A nanobody interface on a RelE/ParE family toxin

The surface covered by the nanobody comprised a short helix with its flanking loops, the face of several strands, and a C-terminal helix leading into an acidic tail. It belonged to a type II toxin-antitoxin system RelE/ParE family toxin from a Planctomycetota bacterium. All structures and outcomes described here were computed, and none was measured experimentally.

Target sequence: MSRVVLSEAARFDRREITAYTVERFGLAQARRLRDRFEATLNSLAESPLIGRTNEELDPPGRSFRYFVVMKSFIIVYEPTDAGIRVARLLHGARNLAAELDRDAGDED

Starting nanobody: QVQLQESGGGLVQAGGSLRLSCAASGTIRGIIVRGWYRQAPGKERELVASIGVFGQTKYADSVKGRFTISRDNAKNTVYLQMNSLKPEDTAVYYCAVLRLNLDSPRGLYLYWGQGTQVTVSS

This is the structural model for those sequences.
């Protein structure tokens, strides 16, 4: 049976995405998002190599796979013997157009 | 942090062409999307075109078929080839990138260039 394991950072990411979605779009939309994430993570656990790789995206010494969900979320994960381990769940906004209007803050 | 330098803007007659370039420097590891925005006087900044690290592209409807985004990974540079230019394309064009930082709480960061003016005369 394939397993999905979320890192502490990914669990925090999921909580932040859920909180934002409830605030902006309501509980029903947040439930649909949760269900979509769960289905996607289970599918990735069954087929861990579906996500794409790119060395320029990886931190030094790490190898991750990247999968885009609903055109605006990025799942960062690594395959494991039993499925996947999710490193991050990132909200890149629905599309790049909307996100390019926001200034970046300091990364630290 | 990422620094972006646009070039290639200028004055051109309607029907002409320009090629914009944007070179990225600094902490460029993790850039997942590169794009071009534009802002005409009195208007909001709008997406023109974007290209993702895996080759996926998007275009504003108003530029489809006329503009082409491309990149040169070795030079960390993204290009916008603008053909069949119209006076309505007159704007300041901004390069932008979206960068992953997997060790930070926010995880994604948006960076802008300073802009380059494109003026299309009739």
């Amino acid at each position: 049976m394939s397993r999905v394991v979320l890192s502490e950072a990914a669990r925090f990411d999921r909580r932040e995405i859920t909180a934002y979605t409830v605030e902006r779009f309501g509980l029903a939309q947040a439930r649909r998002l949760r269900d979509r994430f769960e289905a996607t993570l289970n599918s990735l656990a069954e087929s861990p190599l579906i996500g794409r790789t790119n060395e320029e995206l990886d931190p030094p010494g790490r190898s991750f796979r990247y999968f885009v969900v609903m055109k605006s979320f990025i799942i960062v994960y690594e395959p494991t013997d039993a499925g996947i381990r999710v490193a991050r769940l990132l909200h890149g906004a629905r599309n790049l157009a909307a996100e390019l209007d926001r200034d970046a803050g300091d990364e630290d | 942090q990422v620094q972006l330098q646009e070039s290639g803007g200028g004055l051109v007659q309607a029907g002409g062409s320009l090629r914009l370039s944007c070179a990225a420097s600094g902490t460029i590891r993790g850039i997942i999307v590169r794009g071009w925005y534009r802002q005409a006087p009195g208007k909001e900044r709008e997406l023109v075109a974007s290209i993702g690290v895996f080759g996926q592209t998007k275009y504003a409807d108003s530029v489809k078929g006329r503009f082409t985004i491309s990149r040169d990974n070795a030079k960390n540079t993204v290009y916008l080839q603008m053909n069949s230019l119209k006076p309505e394309d007159t704007a300041v064009y901004y390069c932008a990138v979206l960068r992953l930082n997997l060790d930070s709480p926010r995880g994604l960061y948006l960076y802008w260039g300073q802009g380059t003016q494109v003026t299309v005369s009739s």

Residues are numbered sequentially along each chain, not by an antibody scheme. In the starting model, nanobody CDR1 and CDR2 lay around target L57, while CDR3 extended across target R88 and L90 to the tail. Each trial made two substitutions in the best design so far, the incumbent, and was judged against it.

The first trial, G107A with Y109L in CDR3, was predicted to weaken binding. Alanine, like glycine, only grazed target R88 and L90, while leucine lost the tyrosine's packing against target D106 and E107. Nanobody R99 and N101 also lost their bonds to target E107, suggesting that the aromatic ring had helped hold the tail in place.

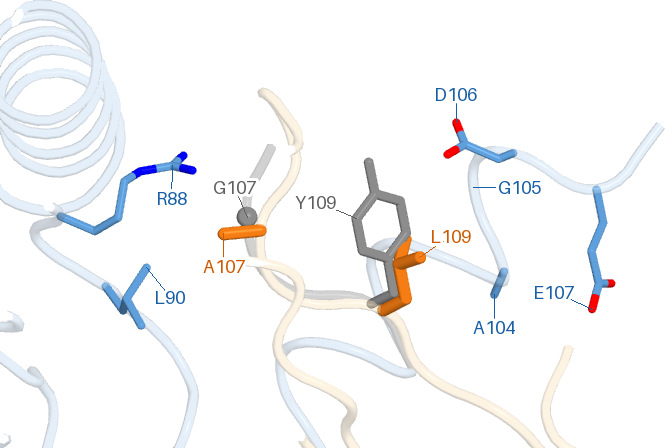
Y109L and G107A near target R88, L90, D106 and E107, with old side chains gray, new ones orange and target residues blue. Only one of the repeated predictions is pictured each time, with dashes for its possible hydrogen bonds; the text counts only contacts that most of the models share.

The second trial combined G52D in CDR2 with L110Y in CDR3 and was predicted to strengthen binding. Neither residue at position 52 made steady contact. The tyrosine kept the leucine's packing on target E99 and added a hydrogen bond to the backbone of target G92. That bond offered a plausible explanation, although neither substitution was tested alone. Both were carried forward.

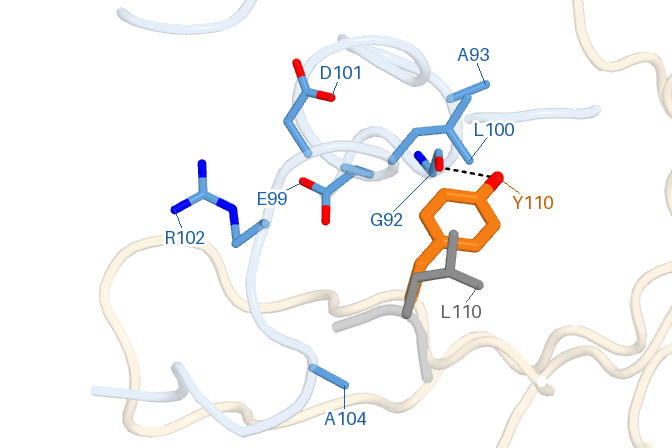
L110Y beside target G92, A93 and E99.

R29K in CDR1 and D103W in CDR3, the third trial, left predicted binding about the same, and the incumbent stayed. Lysine preserved the arginine's hydrogen bond to the backbone of target D58 and added one to that of E55, but lost the packing on P60. Tryptophan reached target P59 and R62, whereas aspartate had only brushed R88. This extra contact brought no evident net benefit.

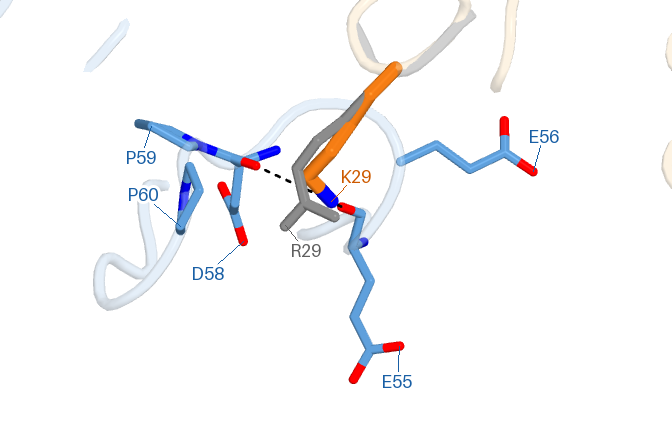
R29K beside target E55, E56, D58 and P60.

In the fourth trial, the CDR3 pair P105R and Y109N was predicted to diminish binding. Arginine retained the backbone hydrogen bond to target R88 and packed on target F12 instead of D108. Asparagine lost the tyrosine's contact with target E107, and the salt bridge from nanobody R99 disappeared again. Losing proline's rigidity may also have mattered.

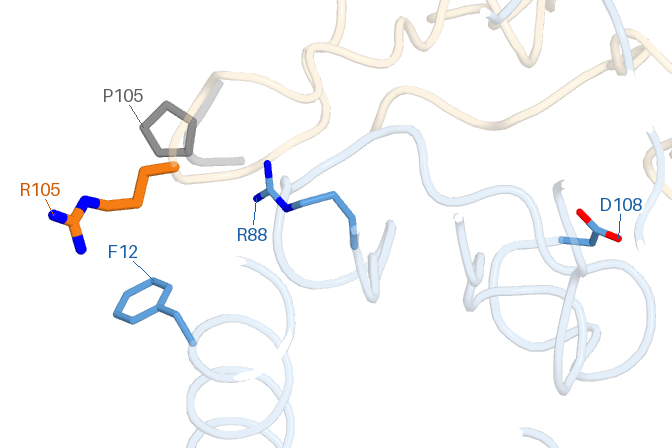
P105R with target F12, R88 and D108.

The fifth trial introduced L102I and G107K into CDR3, and binding was predicted to weaken sharply. No reliable pose emerged. Nanobody L102 had nestled among target P59, F64, V76 and R88, with its backbone bonded to R88. Isoleucine branches closer to the backbone and may have fitted poorly there. Alternatively, lysine may have crowded the loop or been repelled by that arginine.

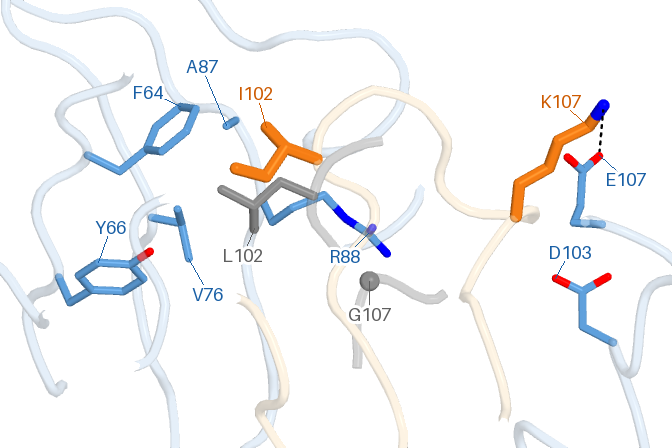
L102I and G107K among target F64, Y66, V76 and R88.

I32E in CDR1 with Y110Q in CDR3, the sixth trial, was predicted to diminish binding severely. The variant could not be placed with confidence. Glutamate put a charge where isoleucine had packed on target L57, probably an unfavorable exchange, while glutamine replaced the tyrosine that had engaged target G92 and E99.

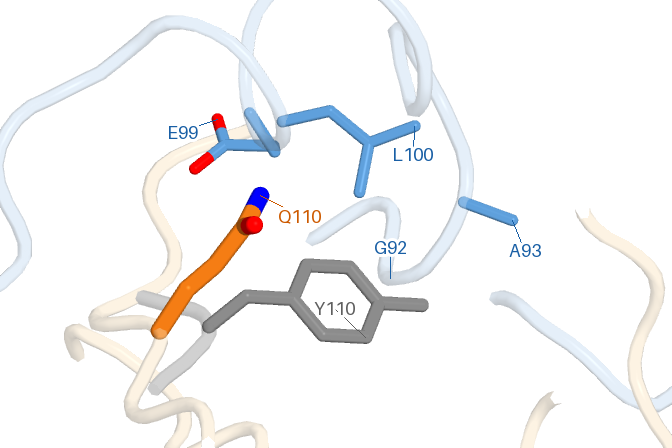
Y110Q, overlaid on the incumbent's pose, near target G92, A93 and E99.

For the seventh trial, L108R and Y109K in CDR3, the prediction was much weaker binding. The leucine had rested on target I74, L90 and H91, and the tyrosine on target E107. With no dependable pose, new contacts could not be assigned, but positive charge near the acidic tail apparently did not make up for the lost packing.

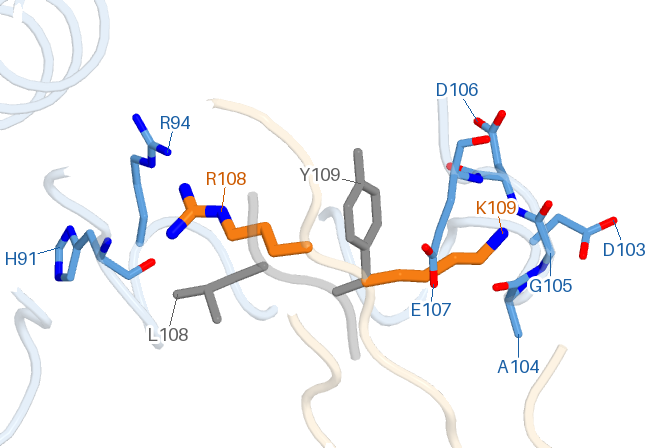
L108R and Y109K, overlaid on the incumbent's pose, near target H91, D106 and E107.

The eighth trial paired I32N in CDR1 with D103N in CDR3 and was predicted to weaken binding greatly. Again the pose was unresolved. Nanobody D103 had scarcely met target R88 and had tolerated tryptophan, so the likelier cause was a polar residue replacing the isoleucine against target L57.

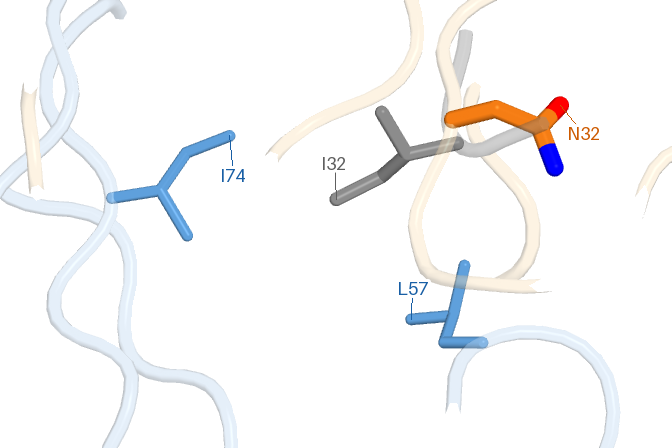
I32N, overlaid on the incumbent's pose, beside target L57 and I74.

Predicted binding was essentially unchanged by the ninth trial, R29H and G30R in CDR1, and neither was kept. Histidine gave up the arginine's contacts with target D58 and P60. The new arginine packed on target L57, replacing the glycine's backbone hydrogen bond with target E56. These CDR1 hydrogen bonds therefore seemed dispensable, at least when other packing appeared.

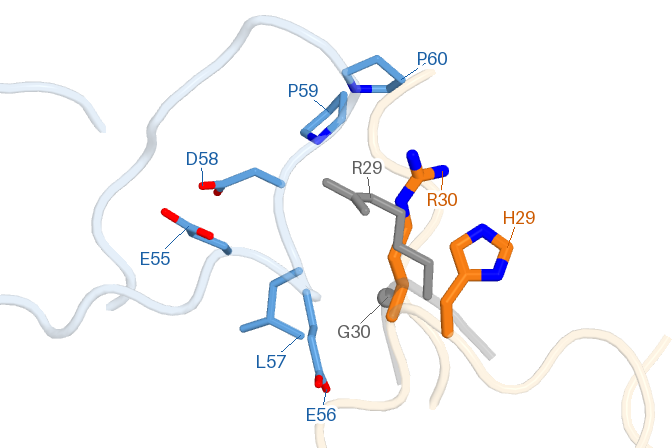
G30R and R29H along target E55, E56, L57, D58 and P60.

The tenth trial, F54W in CDR2 with L108E in CDR3, was predicted to boost binding. Tryptophan kept the phenylalanine's packing on target R52, N54 and L57, extended it to T53 and Y66, and hydrogen-bonded to the T53 backbone. Glutamate lost target I74 but still lay on L90 and H91, adding hydrogen bonds to the backbones of H91 and G92. Each thus combined packing with polar contacts to the main chain, and either could have driven the gain. This variant became the incumbent.

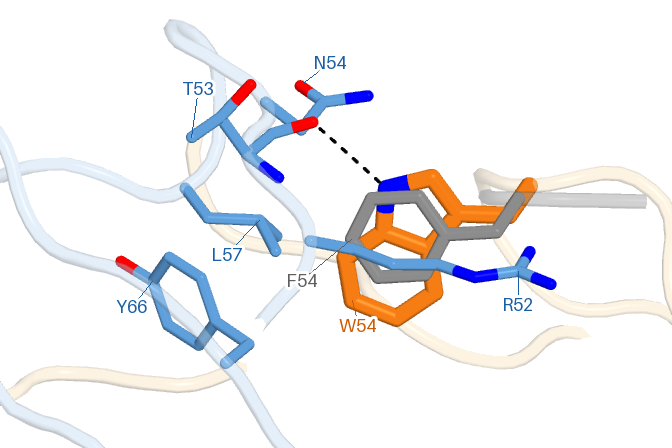
F54W against target R52, T53, N54, L57 and Y66.

R106L and Y110Q, both in CDR3, made up the eleventh trial and were predicted to weaken binding. Position 106 stayed at the margin of target R88 and L90. Glutamine lost the tyrosine's contacts with target G92 and E99, instead packing on N95 and L96 and bonding to the L96 backbone. The pose shifted, and nanobody R99, N101 and Y109 lost their hold on target E107, suggesting that the tyrosine had helped position the loop.

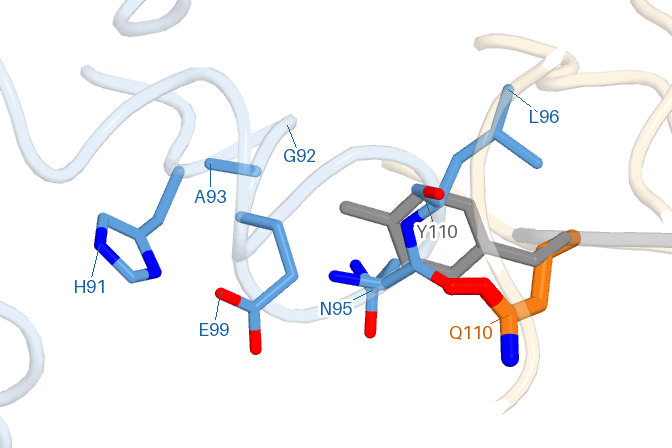
Y110Q near target G92, N95, L96 and E99.

Binding was predicted to diminish in the twelfth trial, which made I31D in CDR1 and E108R in CDR3. Position 31 only skimmed target L57, before and after. Arginine kept the L90 packing and H91 backbone bond and gained a salt bridge to target E99, but lost the H91 packing and G92 bond. Nanobody L98 and L100 also left target G92 and L90, respectively. The salt bridge apparently did not offset these losses or the new charge near L57.

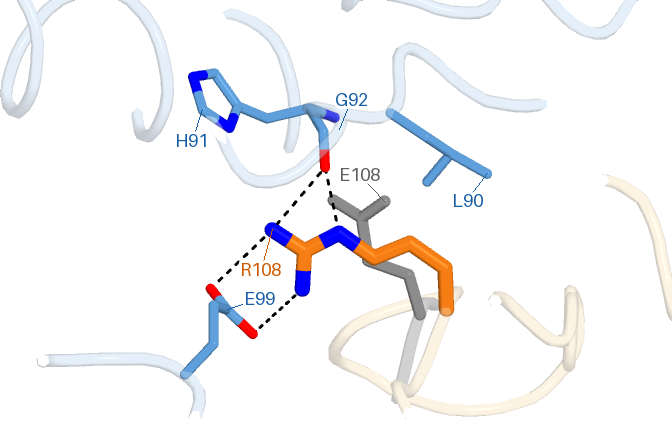
E108R beside target L90, H91, G92 and E99.

The thirteenth trial placed D103Y and R106D in CDR3 and was predicted to weaken binding. Tyrosine packed on target P59, which the original aspartate had hardly reached. The new aspartate made only glancing contacts, with target R94 and R102 as well as the arginine's former neighbors R88 and L90. The contacts did not explain the outcome.

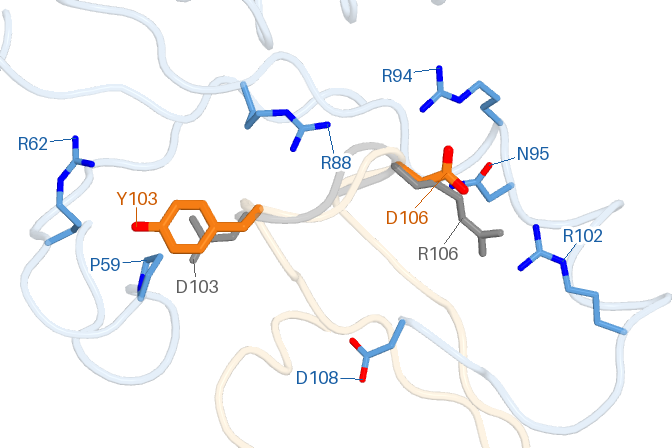
R106D and D103Y near target P59, R88, R94 and R102.

With I31R in CDR1 and Y111L in CDR3, the fourteenth trial was predicted to diminish binding drastically. No trustworthy pose remained. Leucine could not supply the tyrosine's hydrogen bond to target E107. Although nanobody I31 had made little contact with target L57, both trials that put a charge there lost ground, so its replacement may also have contributed.

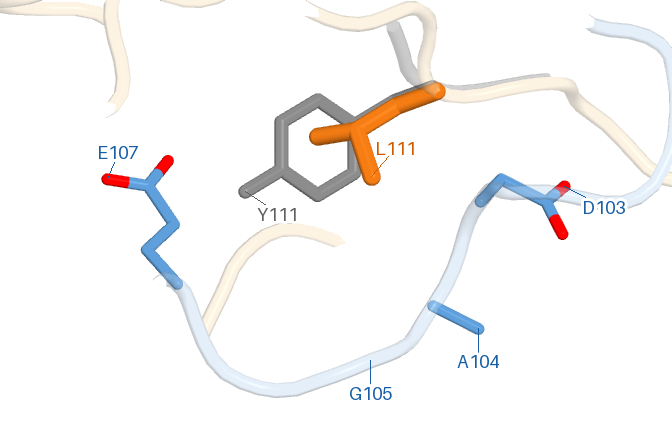
Y111L, overlaid on the incumbent's pose, near target A104, G105 and E107.

The fifteenth trial, R29K in CDR1 with E108T in CDR3, had no appreciable effect on predicted binding and was not adopted. Lysine kept the bond to the target E55 backbone but lost the contacts with E56 and D58. Threonine retained the L90 packing and H91 backbone bond, while losing the H91 packing and G92 bond. Neither a negative charge at position 108 nor its bond to G92 therefore appeared essential.

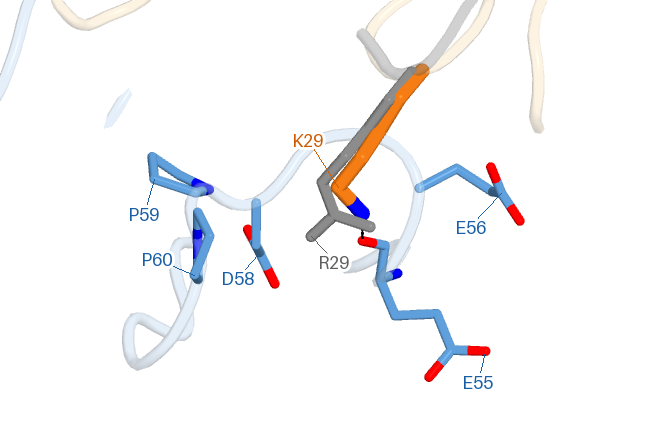
R29K alongside target E55, E56 and D58.

In the sixteenth trial, I32Y in CDR1 and R99S in CDR3 were predicted to weaken binding substantially. The nanobody adopted a different pose, in which tyrosine still touched target L57 but also packed on N95 and L96 and bonded to the L96 backbone. Serine lost the arginine's salt bridge to target E107 and made no steady contact. Either the added bulk or the lost charge could have displaced the nanobody.

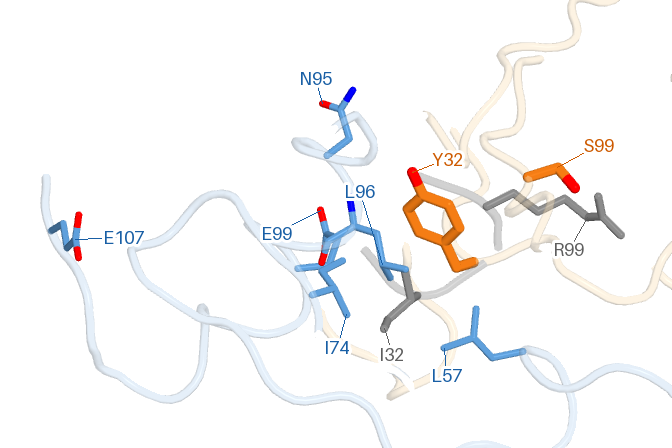
I32Y and R99S with target L57, N95, L96 and E107.

The best design was that of the tenth trial, carrying G52D, F54W, L108E and L110Y. It was predicted to bind far more strongly than the starting nanobody, with a confidently modelled interface.

Final nanobody: QVQLQESGGGLVQAGGSLRLSCAASGTIRGIIVRGWYRQAPGKERELVASIDVWGQTKYADSVKGRFTISRDNAKNTVYLQMNSLKPEDTAVYYCAVLRLNLDSPRGEYYYWGQGTQVTVSS

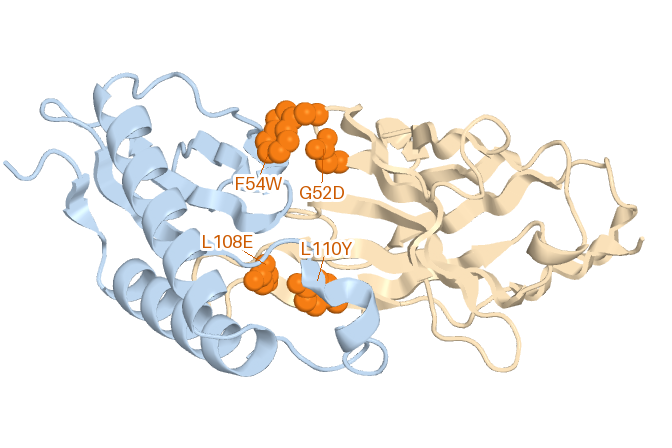
The final complex, with the target pale blue, the nanobody pale orange and side chains differing from the start shown as orange spheres.

The predictions favored, subject to the ambiguity of paired substitutions, hydrophobic cover for target L57 from an isoleucine at nanobody position 32 and a large aromatic residue at 54. On the strands, they favored leucine at 102, with the CDR3 backbone bonded to target R88. Target L90 to G92 suited side chains that could both pack and hydrogen-bond to the main chain: glutamate or threonine at nanobody position 108, and tyrosine at 110. Target E107 was best held by nanobody R99, N101, Y109 and Y111, which together supplied positive charge, hydrogen bonds and aromatic packing.

Nanobody position 29 was permissive, and the contribution of D52 remained unclear. The predictions argued against polar or bulky residues at 32, charge at 31, arginine at 108, and replacing R99 or the tyrosines at 109 to 111. The changes tried at 102 and 105 to 107 also appeared only in variants predicted to bind more weakly.